# Reading an antibody interface with acyl carrier protein

The starting design was an antibody Fv set against acyl carrier protein from Escherichia coli. All structures here were predicted, and every change in binding came from a computer model's assessment of those structures, with nothing measured.

Target: MVNREIVMDYILSCLQDLVENGVEIKPDSDLVNDLGLESIKVMDLLMMLEYRFDISIPINILLDVKTPAQLMETLLPWLENK

Starting design: VH: EVKLEESGGGLVQPGGSMKLSCAASGFKSDFHLMDWVRQSPEKGLEWVAEIEQGKKGIAIHYAESVKGRFTVSRDDSKSSVYLQMNSLRAEDTGIYYCSGEFFEYWGQGTLVTVSA VL: QVVLTQSPGIMSASPGEKVTITCSASSSVSYVYWFQQKPGTSPKLWIYSTSNLASGVPARFRGSGSGTSYSLTISRMEAEDAATYYCQQSSPKTTTFGGGTKLEIK

The predicted pose of the binder on its target:
């Protein structure tokens, strides 16, 4: 069963691949301001999540998401309905 | 009850080929993520390959040590994942496990011995 | 690719002793998983997301760490804890395991 910890672990591991080396990544890091992600990298992150968890994520539900923790919380209902 | 069962191991000469199977049962839906992990006394546990199937297609990744020689595939109609191993070397000897659902489930393993 | 180095490779502990097994990553990672394996059996997920005990794992086990340094601790060694322990981490494209720590009972 996919749970909050597994979802967060994967988000953080994707960010390790997308963010510049040496940047500290925390659940409350701002994706743009702290981690330096541009919109195309955020789209890459979303595609990785859709593949790993076998879901389709409408982009509009992510408009207010700024941190990995917010992303995880926003995704959980979609994973539970699967 | 979730169950994974590997088969197809045995003795093979260097340069030879072998195909391993992993049959999955007891999952509530189609399994999405499956990994092959091997084990030897010299290296312990060593990840080999991963296959995941999602709405965006199939994603497959290999350890550098096996790229170009090993191929993962799946047959959803049989709930099975396969590992085709070609150009086998002595260092490929080990117990091969399939593992699912983020390494929560493991099969019993099948022994592959590459020796003259 | 991240290399996980476990220490020690082999150790012995008497019943009741505190045991600490370490896992060092070649570059910063966000979490590790731990697996227990006894001879003749498949690995079992033991600790996930650094510090969460898998189902059925005794409360004497603890996982901790961050960055490049992680550990598995047994507060009071029991005979049934004798096993080999592996740490593991994944990126989206690769998974790596540590070399293992064989823990024996004295």
């Amino acid at each position: 069963m996919v749970n909050r910890e597994i979802v967060m672990d994967y988000i953080l591991s994707c960010l390790q691949d997308l963010v510049e080396n040496g940047v500290e990544i925390k659940p409350d890091s701002d994706l743009v301001n702290d981690l330096g992600l541009e919109s195309i990298k955020v789209m890459d992150l979303l595609m990785m999540l859709e593949y790993r968890f076998d879901i389709s994520i409408p982009i509009n539900i992510l408009l207010d998401v700024k941190t990995p923790a917010q992303l995880m919380e926003t995704l959980l209902p979609w994973l539970e309905n699967k | 009850e979730v169950k994974l069962e590997e088969s197809g191991g045995g003795l093979v000469q260097p340069g030879g080929s072998m195909k391993l199977s992993c049959a999955a049962s007891g999952f509530k839906s189609d399994f999405h993520l499956m990994d092959w992990v091997r084990q030897s006394p010299e290296k312990g546990l060593e990840w080999v390959a991963e296959i995941e199937q999602g709405k965006k297609g199939i994603a497959i990744h290999y350890a550098e040590s096996v790229k170009g020689r090993f191929t993962v595939s799946r047959d959803d109609s049989k709930s099975s994942v396969y590992l085709q191993m070609n150009s086998l070397r002595a260092e490929d000897t080990g117990i091969y496990y399939c593992s699912g659902e983020f390494f929560e489930y493991w099969g019993q393993g099948t022994l592959v011995t590459v020796s003259a | 690719q991240v290399v996980l180095t476990q220490s020690p490779g082999i150790m012995s502990a008497s019943p009741g002793e505190k045991v600490t097994i370490t896992c060092s990553a070649s570059s910063s990672v966000s979490y590790v998983y731990w697996f227990q394996q006894k001879p003749g059996t498949s690995p079992k997920l033991w600790i996930y997301s650094t510090s969460n005990l898998a189902s059925g794992v005794p409360a004497r086990f603890r996982g901790s760490g961050s960055g490049t340094s992680y550990s598995l601790t047994i507060s009071r060694m029991e005979a049934e804890d004798a096993a080999t322990y592996y740490c593991q981490q994944s990126s989206p494209k690769t998974t790596t395991f540590g070399g293992g720590t064989k823990l024996e009972i004295k």

Binder residues are marked HC (heavy chain) or LC (light chain), and unmarked residues belong to the target. Numbering runs sequentially along each chain and follows no antibody scheme.

The LC lay along the target helix running from Glu5 to Asp17. LC Tyr33 and LC Ser49 hydrogen-bonded to Asp9, while LC Pro92 rested against Tyr10, Ser13, Cys14 and Asp17. The HC covered the end of another helix and the loop after it. There, HC Glu50 and HC Glu52 formed salt bridges with target Arg52, and HC Lys56 paired with target Glu50. HC Phe102 sat against Val2, Ile6, Arg52 and Phe53. Each variant was built on the current lead, initially this design, and compared with it.

## 1. HC Glu52Arg, HC Lys56Arg and LC Val29Ile

With HC Glu52Arg, HC Lys56Arg and LC Val29Ile, the modelled interface deteriorated. The variant could not be placed reliably, so only the old contacts offered clues. In CDR-H2, HC Glu52 had paired with target Arg52, and an arginine there would bring like charges together. HC Lys56Arg kept the charge facing target Glu50 but broadened the tip, while LC Val29 had only grazed Gln16. Repulsion was a plausible cause, though untested alone. The starting design remained the current lead.

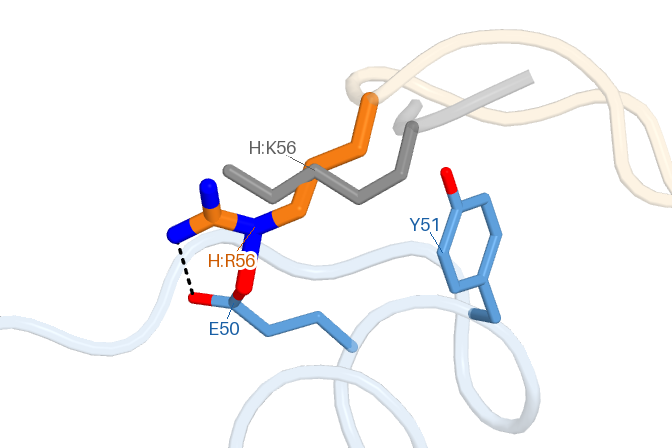
HC Lys56Arg beside target Glu50 and Tyr51, with the old side chain gray, the new one orange and target residues blue. The close-ups each come from a single predicted structure, whose polar contacts are dashed; the description keeps to bonds found in a majority of the models.

## 2. HC Glu50Gln, LC Tyr33Glu and LC Pro92Asn

The variant carrying HC Glu50Gln, LC Tyr33Glu and LC Pro92Asn was far inferior by the score. No dependable arrangement emerged. Glutamine removed the charge with which HC Glu50 had bridged to Arg52. Glutamate replaced LC Tyr33, a hydrogen-bond partner of Asp9, with a like charge. Asparagine exchanged the rigid ring of LC Pro92 for a flexible polar group. Any of these could have hurt, and none was kept.

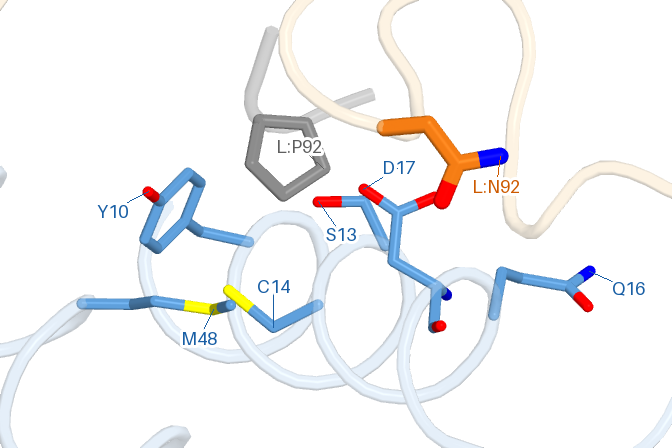
LC Pro92Asn, overlaid on the earlier design's pose, near target Tyr10, Ser13, Cys14 and Asp17.

## 3. HC Glu52Gln, LC Val29Ile and LC Tyr31His

Combining HC Glu52Gln, LC Val29Ile and LC Tyr31His improved the modelled interface. HC Gln52 gave up the salt bridge but still lay against Arg52. In CDR-L1, the smaller ring of LC His31 met Asp9 as the tyrosine had, and LC Ile29 made no consistent contact. Elsewhere, HC His32 reached Phe53, while LC Tyr48 lost its packing with Glu5 and LC Pro92 with Tyr10.

These contacts did not readily explain the gain. They did suggest that the second salt bridge to Arg52 was dispensable, perhaps because HC Glu50 still balanced the charge. All three substitutions entered the current lead.

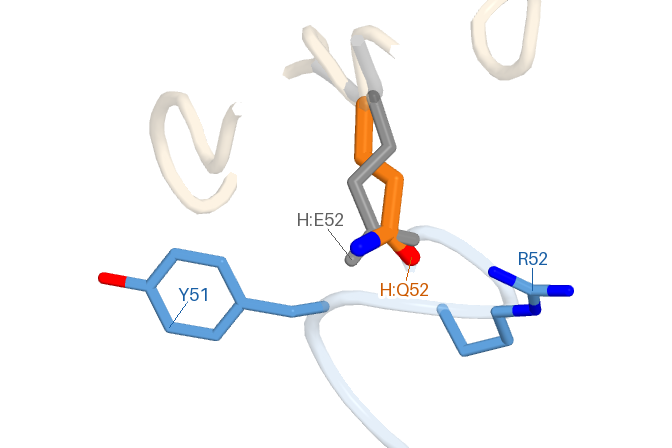
HC Glu52Gln beside target Tyr51 and Arg52.

## 4. HC Lys56Tyr, HC Glu104Leu and LC Tyr48Ile

After HC Lys56Tyr, HC Glu104Leu and LC Tyr48Ile, the modelled interface deteriorated sharply. Its geometry was too uncertain to read. Tyrosine could not reproduce the salt bridge from HC Lys56 to target Glu50, and leucine's side chain could not replace the hydrogen bond from HC Glu104 to the Met1 backbone. The framework residue LC Tyr48 had only brushed Asn3 and Glu5. Lost polar pairing may have mattered most, and the variant was dropped.

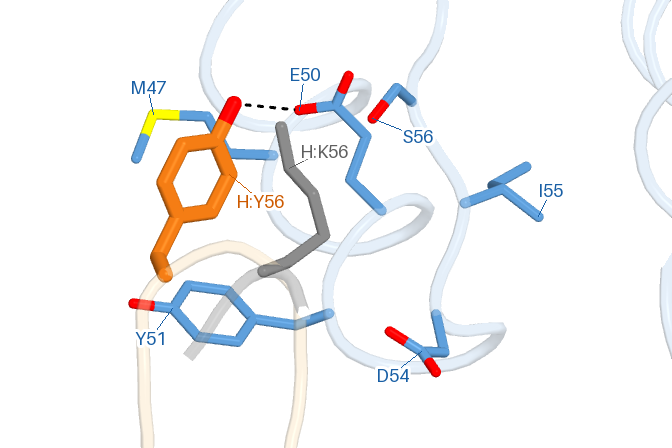
HC Lys56Tyr near target Met47, Glu50 and Tyr51.

## 5. LC Ser91Arg

The single substitution LC Ser91Arg was superior by the score. The short serine in CDR-L3 had scarcely reached Ser13. Arginine extended farther along the helix, lay against Gln16 and hydrogen-bonded to it, and formed a salt bridge with Asp17. The gain belonged to this substitution alone, and probably arose because a long, positive side chain could engage an acidic residue beyond serine's reach. The variant became the current lead.

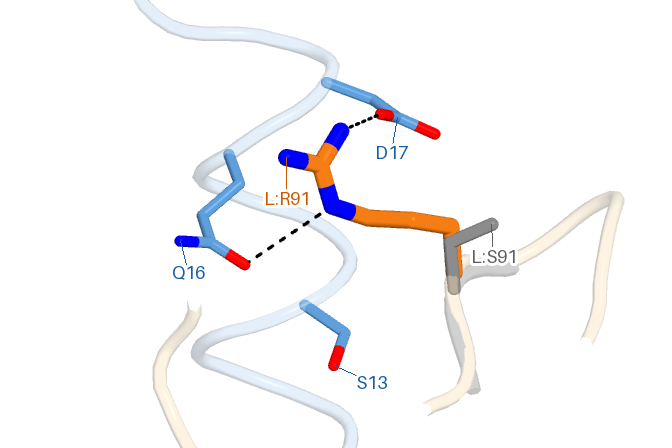
LC Ser91Arg with target Ser13, Gln16 and Asp17.

## 6. HC Gly54Glu, LC Ser30Phe and LC Tyr33Phe

HC Gly54Glu, LC Ser30Phe and LC Tyr33Phe together gave a much inferior score. The model settled on no convincing complex. HC Gly54 had sat at the edge of target Asp54, where a glutamate risked repulsion. LC Ser30 had fitted against Leu12, and a phenyl ring might have crowded that spot. Phenylalanine at LC 33 lacked the hydroxyl that had bonded to Asp9. The current lead was unchanged.

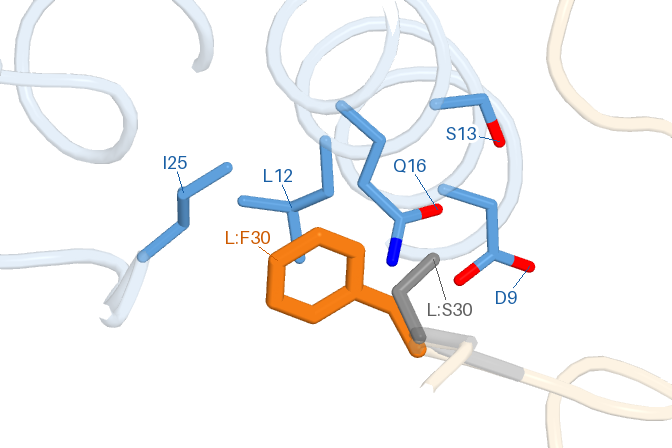
LC Ser30Phe, overlaid on the earlier design's pose, near target Asp9, Leu12, Ser13 and Gln16.

## 7. HC Leu33Asn, LC Arg91Lys and LC Pro92Gly

The modelled interface deteriorated greatly with HC Leu33Asn, LC Arg91Lys and LC Pro92Gly. HC Asn33 lost the leucine's contact with Arg52, and HC Glu50 and HC Gln52 also let go of that residue. LC Lys91 still touched Gln16 and Asp17, but without arginine's hydrogen bond or salt bridge. LC Gly92 made a backbone hydrogen bond with Ser13 in place of proline's broad contact with Ser13, Cys14, Asp17 and Met48.

New contacts elsewhere, including a hydrogen bond from LC Asn52 to Glu5, evidently did not compensate. The variant was discarded.

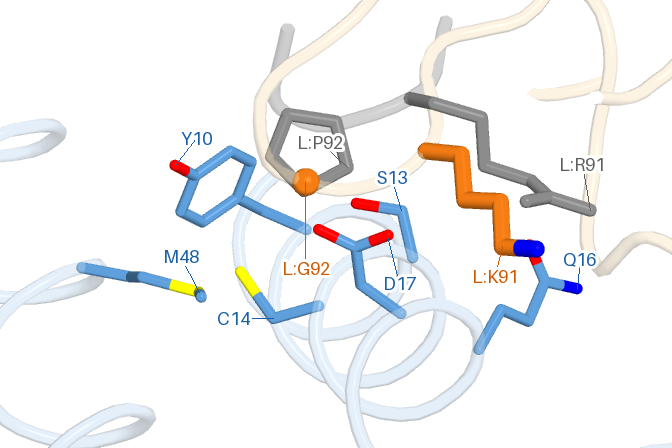
LC Pro92Gly and LC Arg91Lys near target Ser13, Cys14, Gln16, Asp17 and Met48.

## 8. HC Glu101Trp, LC His31Leu and LC Arg91His

Introducing HC Glu101Trp, LC His31Leu and LC Arg91His left the design far inferior by the score. It had no trustworthy placement. Tryptophan added bulk in CDR-H3, where HC Glu101 had only skimmed Met1 and Val2. Leucine put a nonpolar group where LC His31 had met the charged Asp9. Histidine, shorter than arginine and mostly neutral, was unlikely to preserve the bridge from LC 91 to Asp17. None was carried forward.

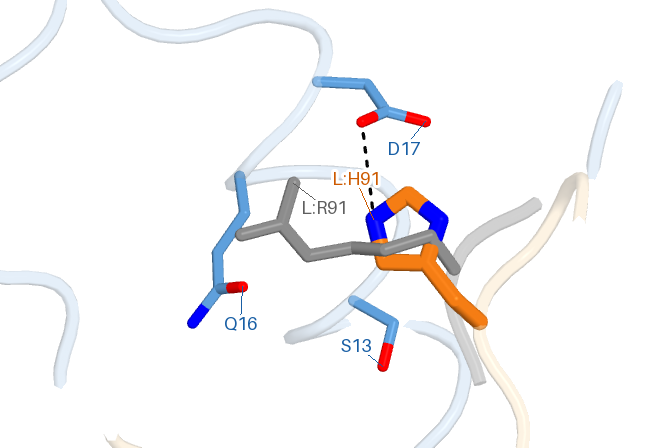
LC Arg91His with target Ser13, Gln16 and Asp17.

## 9. HC His32Asn, HC Lys56Tyr and LC Arg91Ser

With HC His32Asn, HC Lys56Tyr and LC Arg91Ser came a steep deterioration of the modelled interface. In CDR-H1, HC His32 had bonded to the Arg52 backbone and lain against Phe53 and Asp54, whereas asparagine only grazed Asp54 and Lys82. HC Tyr56 touched Met47 and Tyr51 and hydrogen-bonded to target Glu50, whose salt bridge passed to HC Lys55. LC Ser91 hardly reached Asp17, and LC Ser28 lost its bond to Gln16.

The rearranged CDR-H2 apparently could not offset losses on both chains, and the current lead stood.

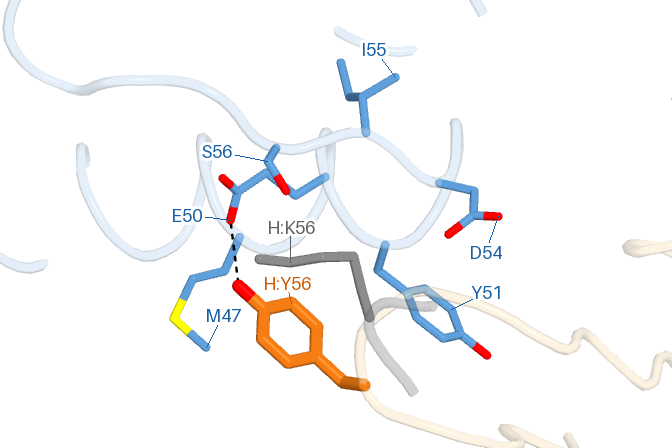
HC Lys56Tyr among target Met47, Glu50, Tyr51 and Ile55.

## 10. HC Gly57Leu, LC Tyr48Arg and LC Pro92His

By the score, the combination of HC Gly57Leu, LC Tyr48Arg and LC Pro92His was greatly inferior. The predicted binding mode was unreliable. Leucine added bulk and restricted the backbone where HC Gly57 had passed Tyr51, and arginine added charge at LC 48, near Asn3, Glu5 and Ile6. Histidine may have fitted poorly in proline's place against Cys14 and Met48. Their effects could not be separated, and all were set aside.

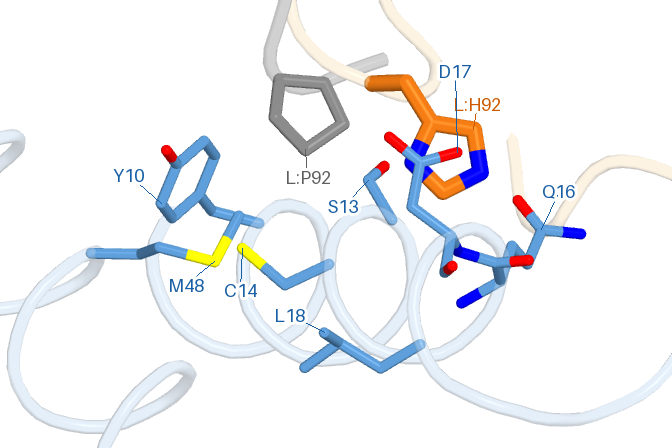
LC Pro92His, overlaid on the earlier design's pose, near target Ser13, Cys14, Asp17 and Met48.

## 11. LC Ser30Asn

On its own, LC Ser30Asn left the score essentially unchanged. Asparagine kept serine's contact with Leu12, and its amide added hydrogen bonds to Ser13 and Gln16. However, LC Arg91 lost its own hydrogen bond to Gln16. The two side chains may have competed for one partner, a reminder that new bonds need not bring a net gain. The current lead retained serine.

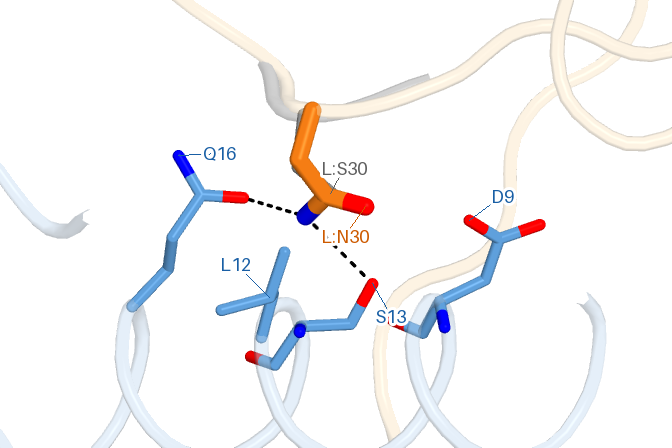
LC Ser30Asn with target Asp9, Leu12, Ser13 and Gln16.

## 12. LC Ser28Asp, LC Ser49Thr and LC Ser90Lys

LC Ser28Asp, LC Ser49Thr and LC Ser90Lys made the modelled interface deteriorate markedly. LC Asp28 lost the backbone hydrogen bond to Gln16. In CDR-L2, LC Thr49 touched Glu5 and Ile6 but no longer bonded to Asp9, perhaps because its extra methyl group displaced the hydroxyl. LC Lys90 kept the backbone bond to Ser13 and found no partner for its charge. LC Ser30 gained bonds to Asp9 and Ser13, yet the variant fell well short and was not kept.

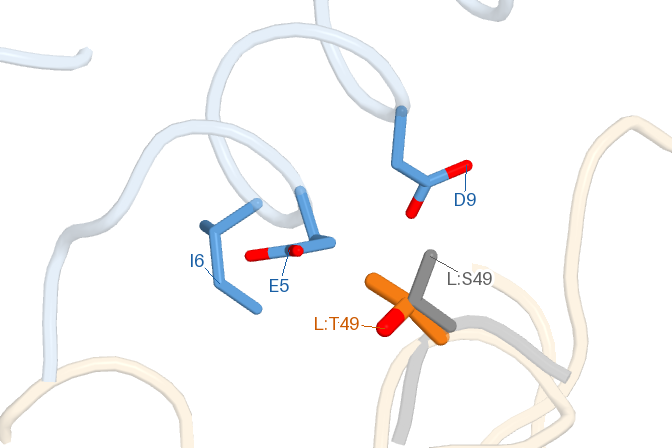
LC Ser49Thr beside target Glu5, Ile6 and Asp9.

## 13. HC Lys55Arg, HC Ala59Glu and LC Arg91Ser

A variant with HC Lys55Arg, HC Ala59Glu and LC Arg91Ser proved far inferior by the score. The model could not position it with confidence. HC Lys55 had bonded through its backbone to Asp54 while lying near the positive Lys82, a mismatch that arginine would not relieve. HC Glu59 introduced charge beside Tyr51, and LC Ser91 undid a substitution already shown to help. The current lead stayed in place.

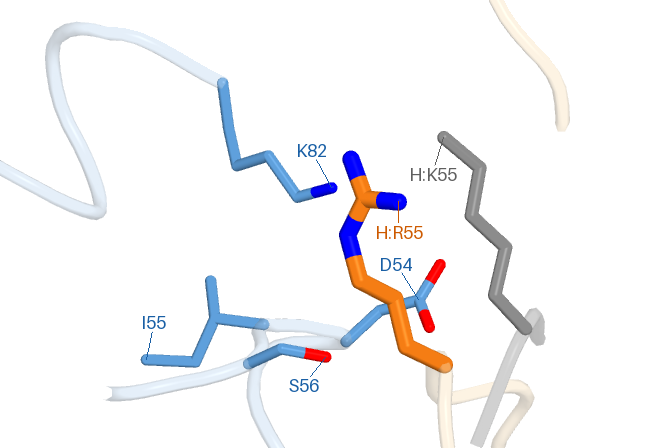
HC Lys55Arg, overlaid on the earlier design's pose, near target Asp54, Ser56 and Lys82.

## 14. HC Gly54Ser, HC Glu101Gly and LC Arg91Ser

Under HC Gly54Ser, HC Glu101Gly and LC Arg91Ser, the modelled interface deteriorated. HC Ser54 settled against Tyr51 and Asp54, where glycine had made little contact, and HC Lys55 gained a salt bridge to Asp54 and a hydrogen bond to its backbone. HC Gly101 remained peripheral, near Met1. LC Ser91 surrendered arginine's hold on Gln16 and Asp17, which probably outweighed the new CDR-H2 contacts. The variant was not adopted.

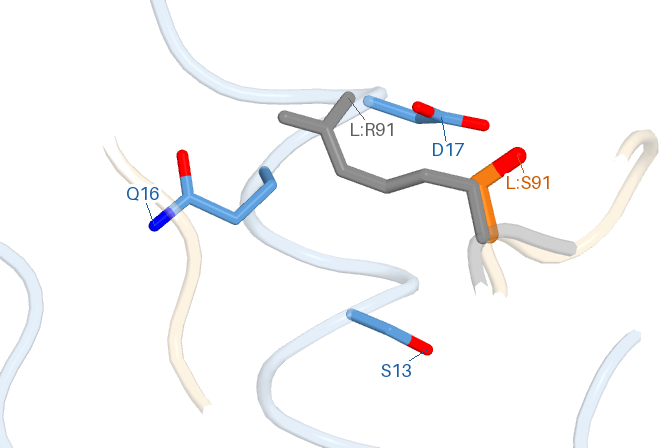
LC Arg91Ser with target Ser13, Gln16 and Asp17.

## 15. HC Gly54Ser, LC Ser30Asn and LC Ser90Val

With HC Gly54Ser, LC Ser30Asn and LC Ser90Val, the modelled interface improved. HC Ser54 again met Tyr51 and Asp54, and HC Lys55 again bridged to Asp54. LC Asn30 bonded to Ser13 and Gln16. LC Val90 kept the backbone bond to Ser13 and added a nonpolar contact with Tyr10. LC Arg91 lost its hydrogen bond to Gln16 but retained the Asp17 salt bridge, and HC Phe102 drew away from Ile6.

Because LC Ser30Asn had been neutral alone, the other substitutions were likelier contributors, though neither was isolated. All three were carried forward.

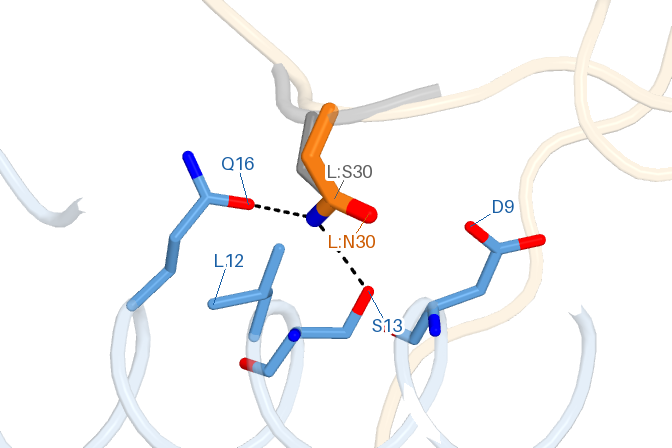
LC Ser30Asn near target Leu12, Ser13 and Gln16.

## The resulting design and the target's preferences

Variant 15 was the best overall, far superior to the starting design by the score, with an interface predicted at moderate confidence. It carried HC Glu52Gln and HC Gly54Ser, together with LC Val29Ile, LC Ser30Asn, LC Tyr31His, LC Ser90Val and LC Ser91Arg.

Final design: VH: EVKLEESGGGLVQPGGSMKLSCAASGFKSDFHLMDWVRQSPEKGLEWVAEIQQSKKGIAIHYAESVKGRFTVSRDDSKSSVYLQMNSLRAEDTGIYYCSGEFFEYWGQGTLVTVSA VL: QVVLTQSPGIMSASPGEKVTITCSASSSINHVYWFQQKPGTSPKLWIYSTSNLASGVPARFRGSGSGTSYSLTISRMEAEDAATYYCQQVRPKTTTFGGGTKLEIK

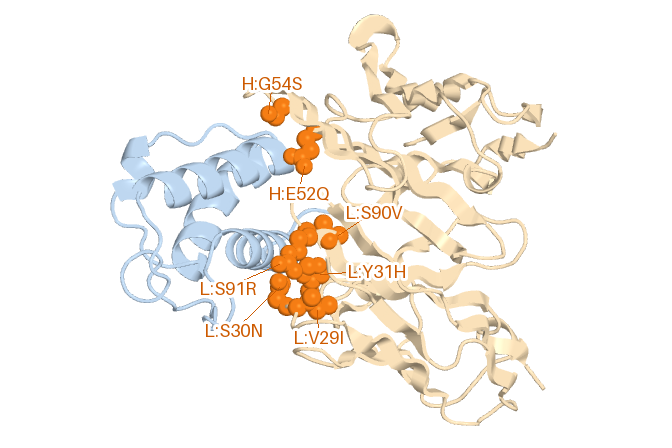
The whole final complex, with the target pale blue, the binder pale orange and side chains that differ from the start as orange spheres.

Along the first helix, the predictions favored arginine at LC 91 to reach Asp17, the only gain traced to a single substitution. The other preferences were inferred from combined changes. Asp9 was best served by the hydroxyls of LC Tyr33 and LC Ser49, with the polar ring of LC His31 alongside. Compact, nonpolar LC Val90 and LC Pro92 suited the surface around Tyr10, Cys14 and Met48, while LC 30 accepted serine or asparagine.

Around Arg52, the predictions favored an acid at HC 50 and neutral glutamine at HC 52, supported by HC His32, HC Leu33 and HC Phe102. Lysines at HC 55 and HC 56 complemented target Asp54 and Glu50, with a small serine at HC 54 beside them.

The predictions argued against placing like charges opposite Arg52, Asp9 or Asp54, adding large side chains at LC 30 or HC 57, and replacing LC Arg91, LC Pro92 or HC Lys56. Overall, they favored keeping these anchors and extending to nearby target residues with side chains of matching charge and size.